# Editing a minibinder against a GGDEF domain protein

The binder covers a surface made of one helix face, a short strand and neighbouring loops on a GGDEF domain-containing protein from Geodermatophilaceae. Small and hydrophobic side chains lie in the middle, with arginines at one edge.

Target sequence: MLKDRRRDSDTWDMTIAPNEPPKATRAAAAAPTAADMPVLLPTREALLERIGAELPGSGEQPVTLLVIGLLRRDDGWPTPQTTLAQVTGLLARSIRGDDWLGGSGAAEFAIVLAGPTATAELVGARLVAAVDALGIAGVSASAGVAPLEPGLTANEVFRRATLSLTAARRVGAGTVIRYREPV

Starting binder, 66 residues: SLSREEIENLIRHYIHVALDEKRRAGGALSDEQIAERVRVNLGFIADEDVIEEILEHVRRALRAAQ

The predicted pose of the binder on its target:
């Protein structure tokens, strides 16, 4: 044990385990690999700022918030960072012009889209289908949409889209739900 | 392979990512450190020439923001 490992591989106990390693090089080590590096996305704080910037004009130029969330994996493990990077790359290359992509939570992505809610539903359906088409085992998505309206706060827009995503996840993979106001 | 439109979308997105990282870092990260973080996140791209094209734009944007 030791690290000691010879092993390769995979054994259960150890894993990574408790070793310690005086790897003095840890502090001066090379940059992290792709498996170790967090996926770079603008934060929820940046998302709320972007929504707030779009709200004043949203009565004249429609803008919609689309939130895409990966469904929980069957094996119960967190989604690997390399998988999150693949999904992020797919979304980033698929949005256009004035659209904006950021992270909104664990395995959740927020897109501020130019256009009305109906357009955002179509875009959401296409992007959710594209995530499925990546063919990554255990990776599927659903989405929620909510329009920006000038009288709302950024937090309320985000809450509405997130509630819709929660409903979409309960229905199942591939589902896109728009926010509905209470009757 | 990625289309020209897709490459342009990625350039725009990763410029936003890099500038956001620079603002939040408040000087704790150099432009090259930020560019390296972006490079790692471009690992899904098989074509190295495309990666370098994106990074060239990112580095230019980081330099202009100083």
């Amino acid at each position: 044990m030791l690290k000691d490992r010879r092993r390769d591989s995979d054994t259960w106990d150890m894993t990574i385990a408790p070793n310690e390693p005086p790897k003095a090089t840890r502090a001066a080590a090379a940059a992290p690999t792709a498996a170790d590096m967090p996926v770079l996305l603008p934060t929820r704080e940046a998302l709320l700022e972007r929504i707030g910037a779009e709200l004043p004009g949203s009565g004249e130029q429609p803008v919609t918030l689309l939130v895409i969330g990966l469904l929980r994996r069957d094996d119960g493990w967190p989604t690997p960072q390399t998988t999150l990077a693949q999904v992020t790359g797919l979304l980033a290359r698929s949005i256009r012009g004035d659209d904006w992509l950021g992270g909104s939570g664990a395995a959740e992505f927020a897109i501020v889209l130019a256009g009305p809610t109906a357009t955002a539903e179509l875009v959401g359906a296409r992007l959710v289908a594209a995530v499925d088409a990546l063919g990554i085992a255990g990776v599927s998505a659903s989405a929620g949409v909510a329009p920006l309206e000038p009288g709302l706060t950024a937090n309320e827009v985000f809450r509405r889209a997130t509630l819709s995503l929660t409903a979409a996840r309960r229905v199942g993979a591939g589902t896109v739900i728009r926010y509905r106001e209470p009757v | 392979s990625l289309s020209r439109e897709e490459i342009e979308n990625l350039i725009r997105h990763y410029i936003h990512v890099a500038l956001d990282e620079k603002r939040r870092a408040g000087g704790a990260l150099s432009d090259e450190q930020i560019a390296e973080r972006v490079r790692v996140n471009l690992g899904f791209i098989a074509d190295e020439d495309v990666i370098e094209e994106i990074l060239e734009h990112v580095r230019r944007a980081l330099r202009a923001a100083q």

All structures here are computed, and the binding outcomes derive from those models, not from measurements. Each variant is built on and compared with the reference, the best design so far.

## L2K

The binder's Leu2, in a loop before helix 1, grazes the target's Arg93. What does lysine do here?

Prediction: The modelled interaction gets weaker. Lys2 finds no lasting partner, the binder shifts, its Glu6 loses a salt bridge to the target's Arg93, and its Asn41 loses contacts. A positive charge near that arginine may be unwelcome.

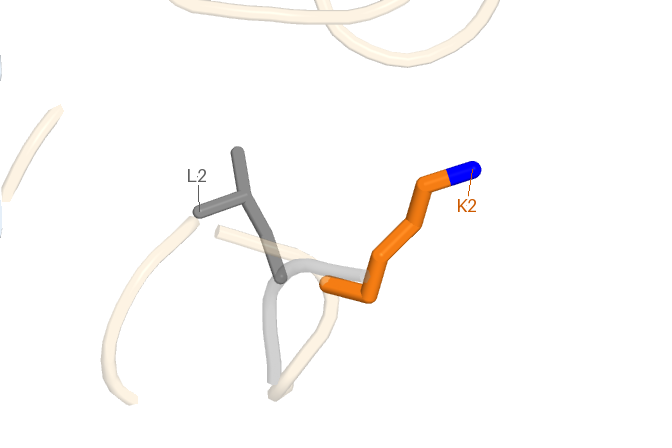
L2K, with the old binder laid onto the new pose, the old side chain gray and the new orange; target residues, blue elsewhere, are too distant to draw. Only one of the repeated predictions is pictured each time, with dashes for its possible hydrogen bonds; the text goes by what most predictions agree on, which may be fewer bonds.

## N9D and F44L

The binder's Asn9, on helix 1, hydrogen-bonds to the target backbone at Arg93 and Ile95, while its Phe44, on helix 2, rests on the target's Gly89. How do aspartate and leucine compare?

Prediction: Predicted affinity falls sharply, and no reliable pose emerges. Aspartate cannot donate hydrogen bonds as asparagine does, a plausible cause, though the two edits cannot be separated.

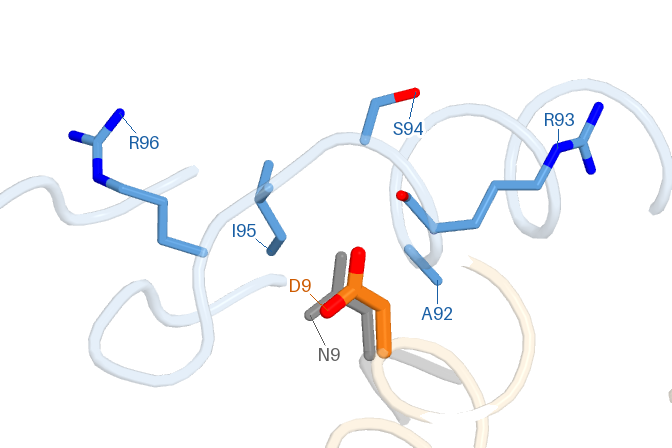
N9D beside the target's Arg93, Ile95 and Arg96.

## R24K

The binder's Arg24, on helix 1, lies against the target's Thr43. Does the kind of positive side chain matter?

Prediction: The variant is predicted to bind more tightly and becomes the reference. Lys24 keeps the contact, the binder's Asp20 gains a hydrogen bond to the backbone of the target's Thr43, and its Asn9 settles against the target's Ile95. Slimmer lysine may let the helix seat better.

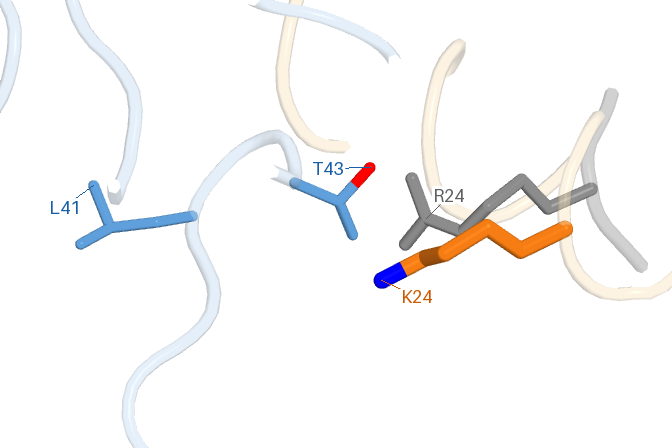
R24K with the target's Leu41 and Thr43.

## E21L

The binder's Glu21, on helix 1, leans on the target's Leu40. What follows when it becomes leucine?

Prediction: This is expected to be a weaker binder. Leu21 makes no consistent contact and the pose moves, bringing the binder's Phe44 onto the target's Thr82 and Ala85 but pulling its His16 off the target's Trp100. Glutamate's reach or charge may matter more than hydrophobicity.

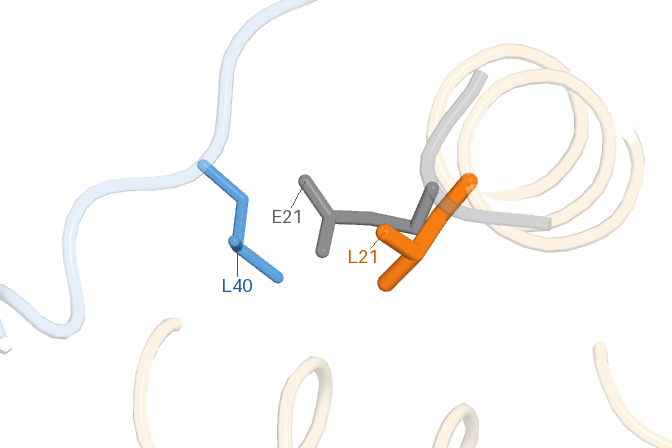
E21L next to the target's Leu40.

## N41G

From helix 2, the binder's Asn41 hydrogen-bonds to the target backbone at Pro38 and Leu40 and touches Val39 in the same loop. What happens with glycine?

Prediction: A large predicted loss follows, with no dependable placement. Glycine removes the amide that holds this loop and may also loosen the helix.

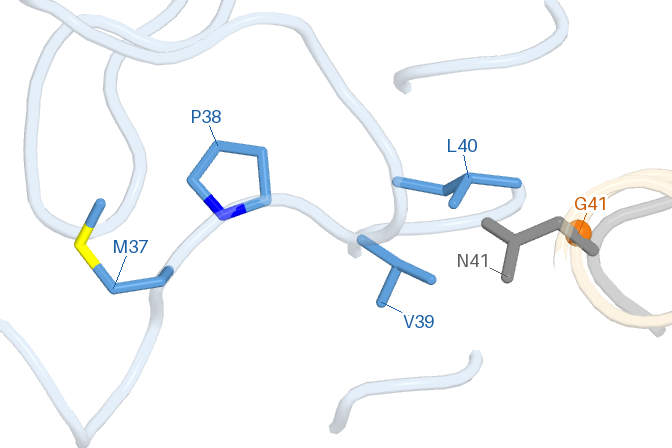
N41G along the target's Met37 to Leu40.

## H16M and V17A

On helix 1, the binder's His16 meets the target's Trp100, and its Val17 sits against the target's Leu40 and Pro42. How do methionine and alanine fare?

Prediction: The modelled interaction gets much weaker, and the pose is uncertain. Alanine probably covers less of the hydrophobic patch, and methionine gives up histidine's polar groups; either could be responsible.

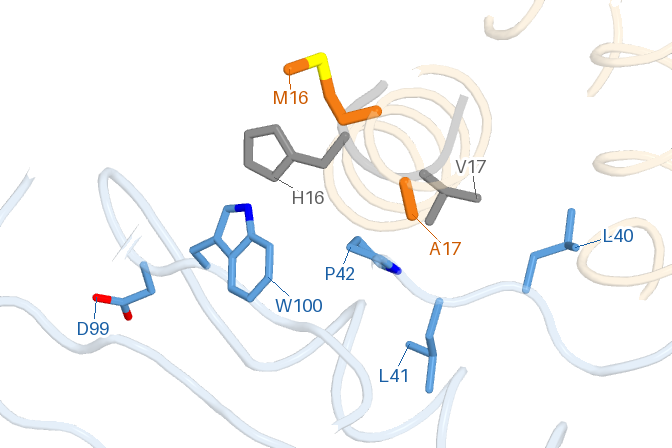
H16M and V17A, laid onto the earlier design's pose, near the target's Leu40, Pro42 and Trp100.

## E5K

The binder's Glu5, early in helix 1, forms a salt bridge with the target's Arg96. What does reversing its charge do?

Prediction: The variant is predicted to bind far more weakly. Lys5 has no regular partner, and the contacts gained with R24K disappear. Repulsion from the target's arginines is a likely contributor.

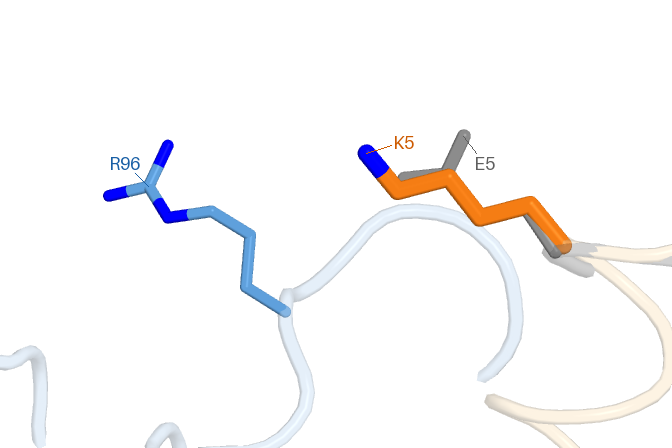
E5K and the target's Arg96.

## V38A

The binder's Val38, on helix 2, only brushes the target's Leu40. What comes of trimming it to alanine?

Prediction: Predicted affinity drops steeply, leaving no trustworthy pose. So light a contact does not explain this; valine may support the binder's own fold.

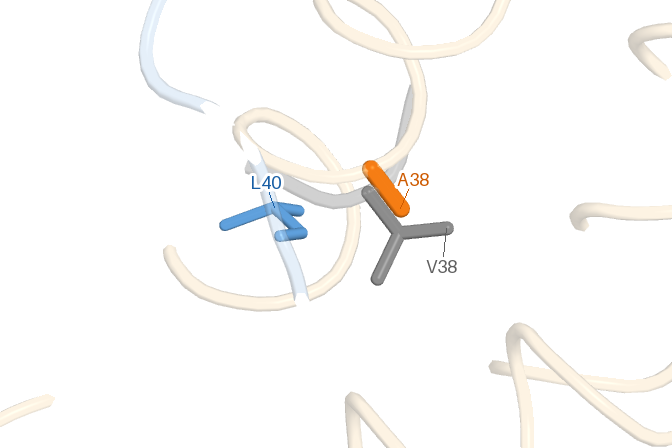
V38A near the target's Leu40.

## N9L and R23N

The binder's Asn9 bonds to the target backbone at Arg93 and Ile95, and its Arg23, also on helix 1, pairs with the target's Glu49. What if they become leucine and asparagine?

Prediction: A much weaker binder is expected, and its position is unresolved. Leucine cannot make the side-chain hydrogen bonds and asparagine cannot make the salt bridge, so both may contribute.

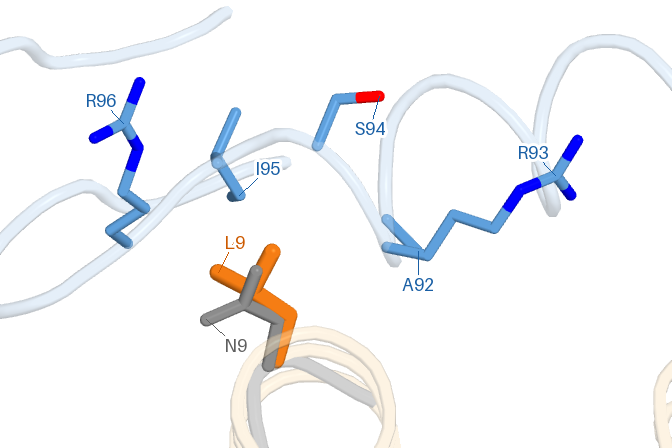
N9L, laid onto the earlier design's pose, by the target's Arg93, Ile95 and Arg96.

## N9P

Besides its backbone bonds, the binder's Asn9 nestles against the target's Arg93, Ile95 and Arg96. How does proline behave in its place?

Prediction: The predicted loss is large. Pro9 touches only the target's Ile95, and the hydrogen bonds are gone. All three replacements at this position lack asparagine's donor group, suggesting that it matters, although proline may also distort the helix.

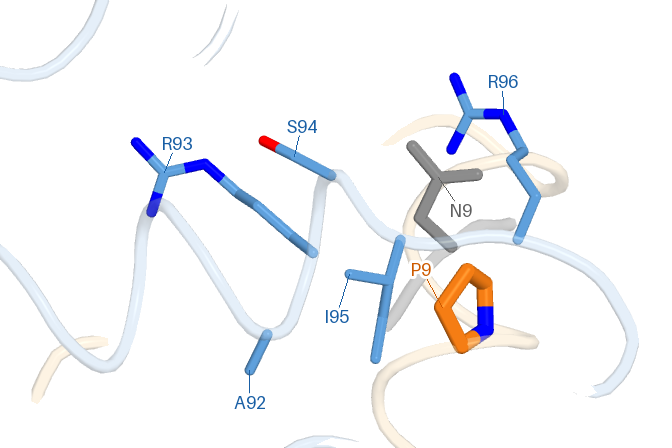
N9P facing the target's Ala92 to Arg96.

## V40I

The binder's Val40, on helix 2, contacts the target's Met37. What does isoleucine's extra carbon change?

Prediction: Predicted affinity stays about level, and the reference is unchanged. Ile40 meets the same methionine and gains no other partner, so this spot apparently accepts either size.

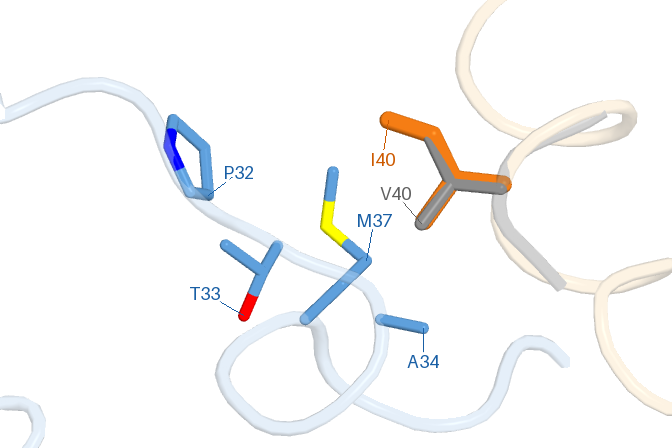
V40I with the target's Pro32, Thr33, Ala34 and Met37.

## L2I

The binder's Leu2 lies just within reach of the target's Arg93. How does its isomer, isoleucine, compare?

Prediction: The variant is predicted to bind more weakly. Ile2 holds no contact, and the binder's Asp20 loses its bond to the target's Thr43. Since both lysine and isoleucine give predicted losses, leucine's shape may matter beyond charge, though the contacts hardly show why.

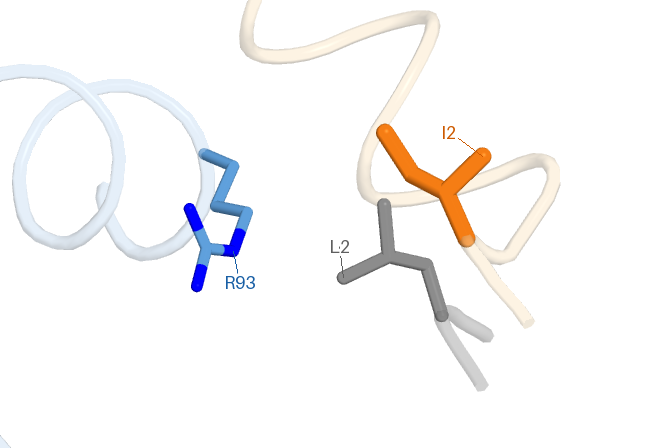
L2I near the target's Arg93.

## H16Y

The binder's His16 rests against the target's Trp100. What does a larger aromatic ring, tyrosine, do there?

Prediction: The modelled interaction weakens greatly, and no convincing pose remains. A bulky, rigid ring may fit poorly beside the tryptophan, but there are no reliable contacts to confirm this.

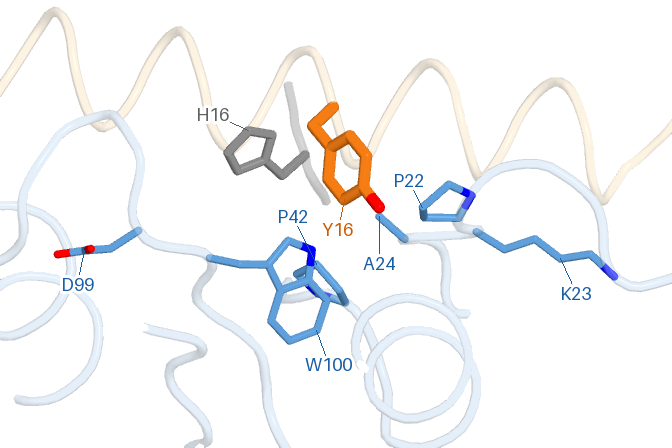
H16Y among the target's Pro42, Asp99 and Trp100.

## E21N

The binder's Glu21 touches the target's Leu40. What about asparagine, which is polar but shorter and uncharged?

Prediction: Predicted affinity falls a long way, and the binder's placement is doubtful. Like leucine, asparagine lacks glutamate's length and charge, and its lower preference for helices may add to the cost.

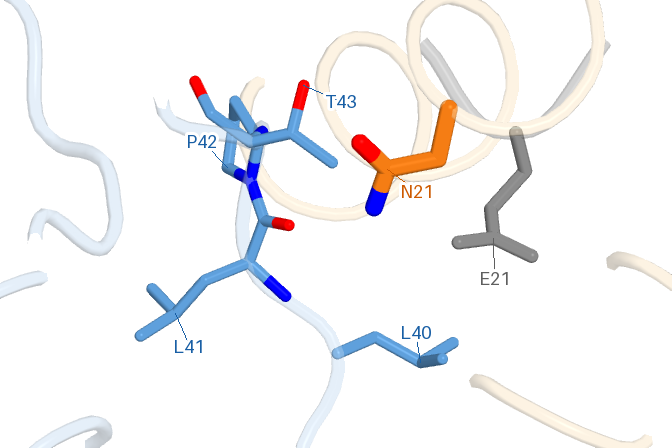
E21N, laid onto the earlier design's pose, beside the target's Leu40 to Thr43.

## H16R and F44V

The binder's His16 contacts the target's Trp100, and its Phe44 covers the target's Gly89. What do arginine and valine bring?

Prediction: A large predicted gain makes this the reference. Arg16 keeps the tryptophan contact and hydrogen-bonds to the backbone of the target's Asp99, despite the like charge of the target's Arg50 nearby. Val44 meets the target's Ala85, and the binder's Ile45 takes over at the target's Gly89.

Arginine can lie along a ring while donating hydrogen bonds, and compact valine may let the helices approach more closely. Neither edit is tested alone, so the credit belongs to the pair.

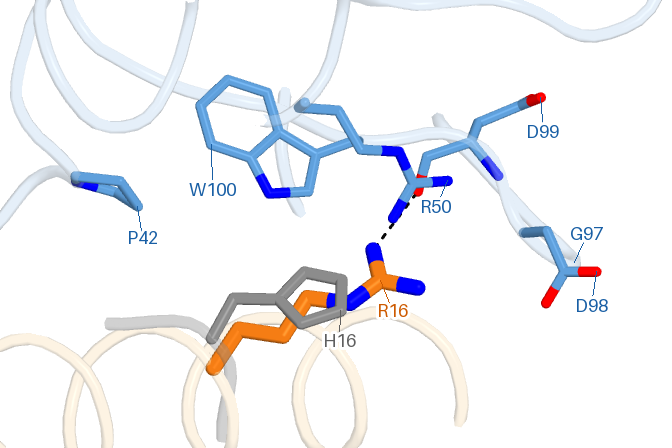
H16R with the target's Arg50, Asp99 and Trp100.

## D20E and K24R

The binder's Asp20 now skims the target's Leu41, Pro42, Thr43 and Ala46, while its Lys24 lies against the target's Thr43. What do longer side chains with the same charges do?

Prediction: The modelled interaction is essentially unchanged, and the edits are not kept. Glu20 has no stable contact and Arg24 only grazes the threonine. The binder's Glu5 also loses its salt bridge to the target's Arg96, suggesting that bridge is dispensable. Lysine's earlier advantage may depend on its surroundings, or the two edits may offset each other.

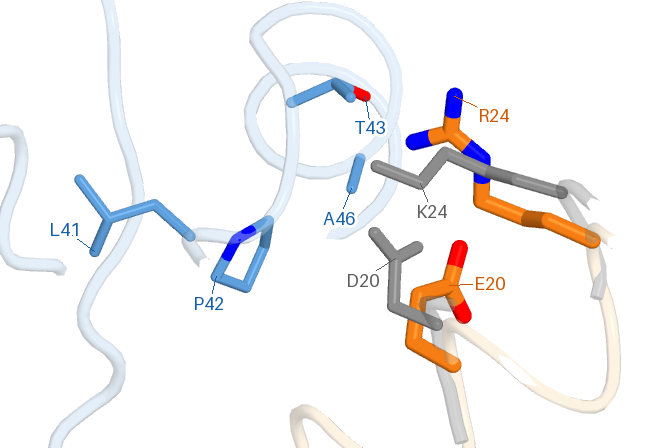
D20E and K24R beside the target's Leu41, Pro42, Thr43 and Ala46.

## H13Y

The binder's His13, midway along helix 1, sits against the target's Ala92 and Leu101. How does tyrosine fare here?

Prediction: Predicted affinity rises, and the variant becomes the reference. Tyr13 keeps both contacts, reaches the target's Pro42 and Thr88, and hydrogen-bonds to the backbone of the target's Leu40. The binder's Tyr14, Arg37 and Val38 also close around that leucine, although the salt bridge to the target's Arg96 is lost. The longer ring probably fills a mostly nonpolar hollow while its hydroxyl finds a backbone partner.

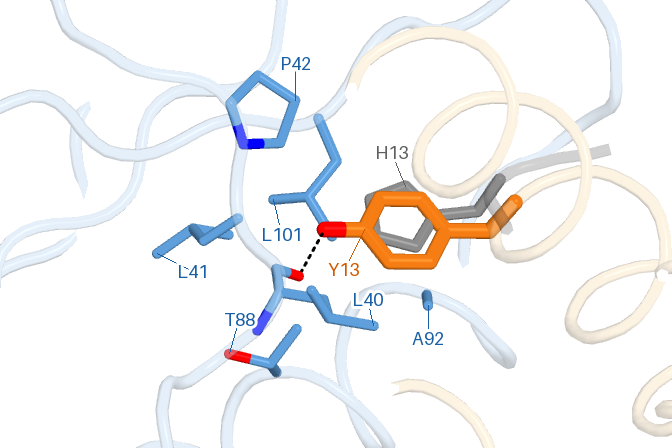
H13Y among the target's Leu40, Pro42, Thr88, Ala92 and Leu101.

## The resulting design

The best design carries R24K, H16R, F44V and H13Y. It has a confidently modelled interface and is predicted to bind much more tightly than the start.

Final sequence: SLSREEIENLIRYYIRVALDEKRKAGGALSDEQIAERVRVNLGVIADEDVIEEILEHVRRALRAAQ

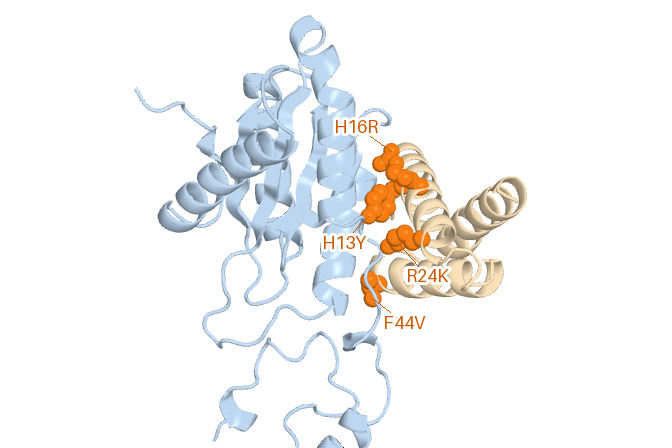
The whole final complex, target pale blue and binder pale orange, with side chains that differ from the start as orange spheres.

## What does this target want from a binder?

The predictions favor asparagines at binder positions 9 and 41, hydrogen-bonded to the target backbone at Arg93 and Ile95 and at Pro38 and Leu40, respectively. Between them, they favor tyrosine at 13, reaching across the target's nonpolar centre. The binder's Val17, Glu21 and Val38 help surround the target's Leu40 and are best retained, as is its Leu2 near the target's Arg93.

Arginine at binder position 16, against the target's Trp100, is favored together with valine at 44, against the target's helix. Lysine at 24 gives a predicted gain in one setting, and position 40 accepts valine or isoleucine.

The models argue against lysine at binder positions 2 and 5, near the target's arginines, and against replacing either asparagine, putting tyrosine at 16 or shrinking Val38. Even residues with faint contacts can carry a predicted cost when changed.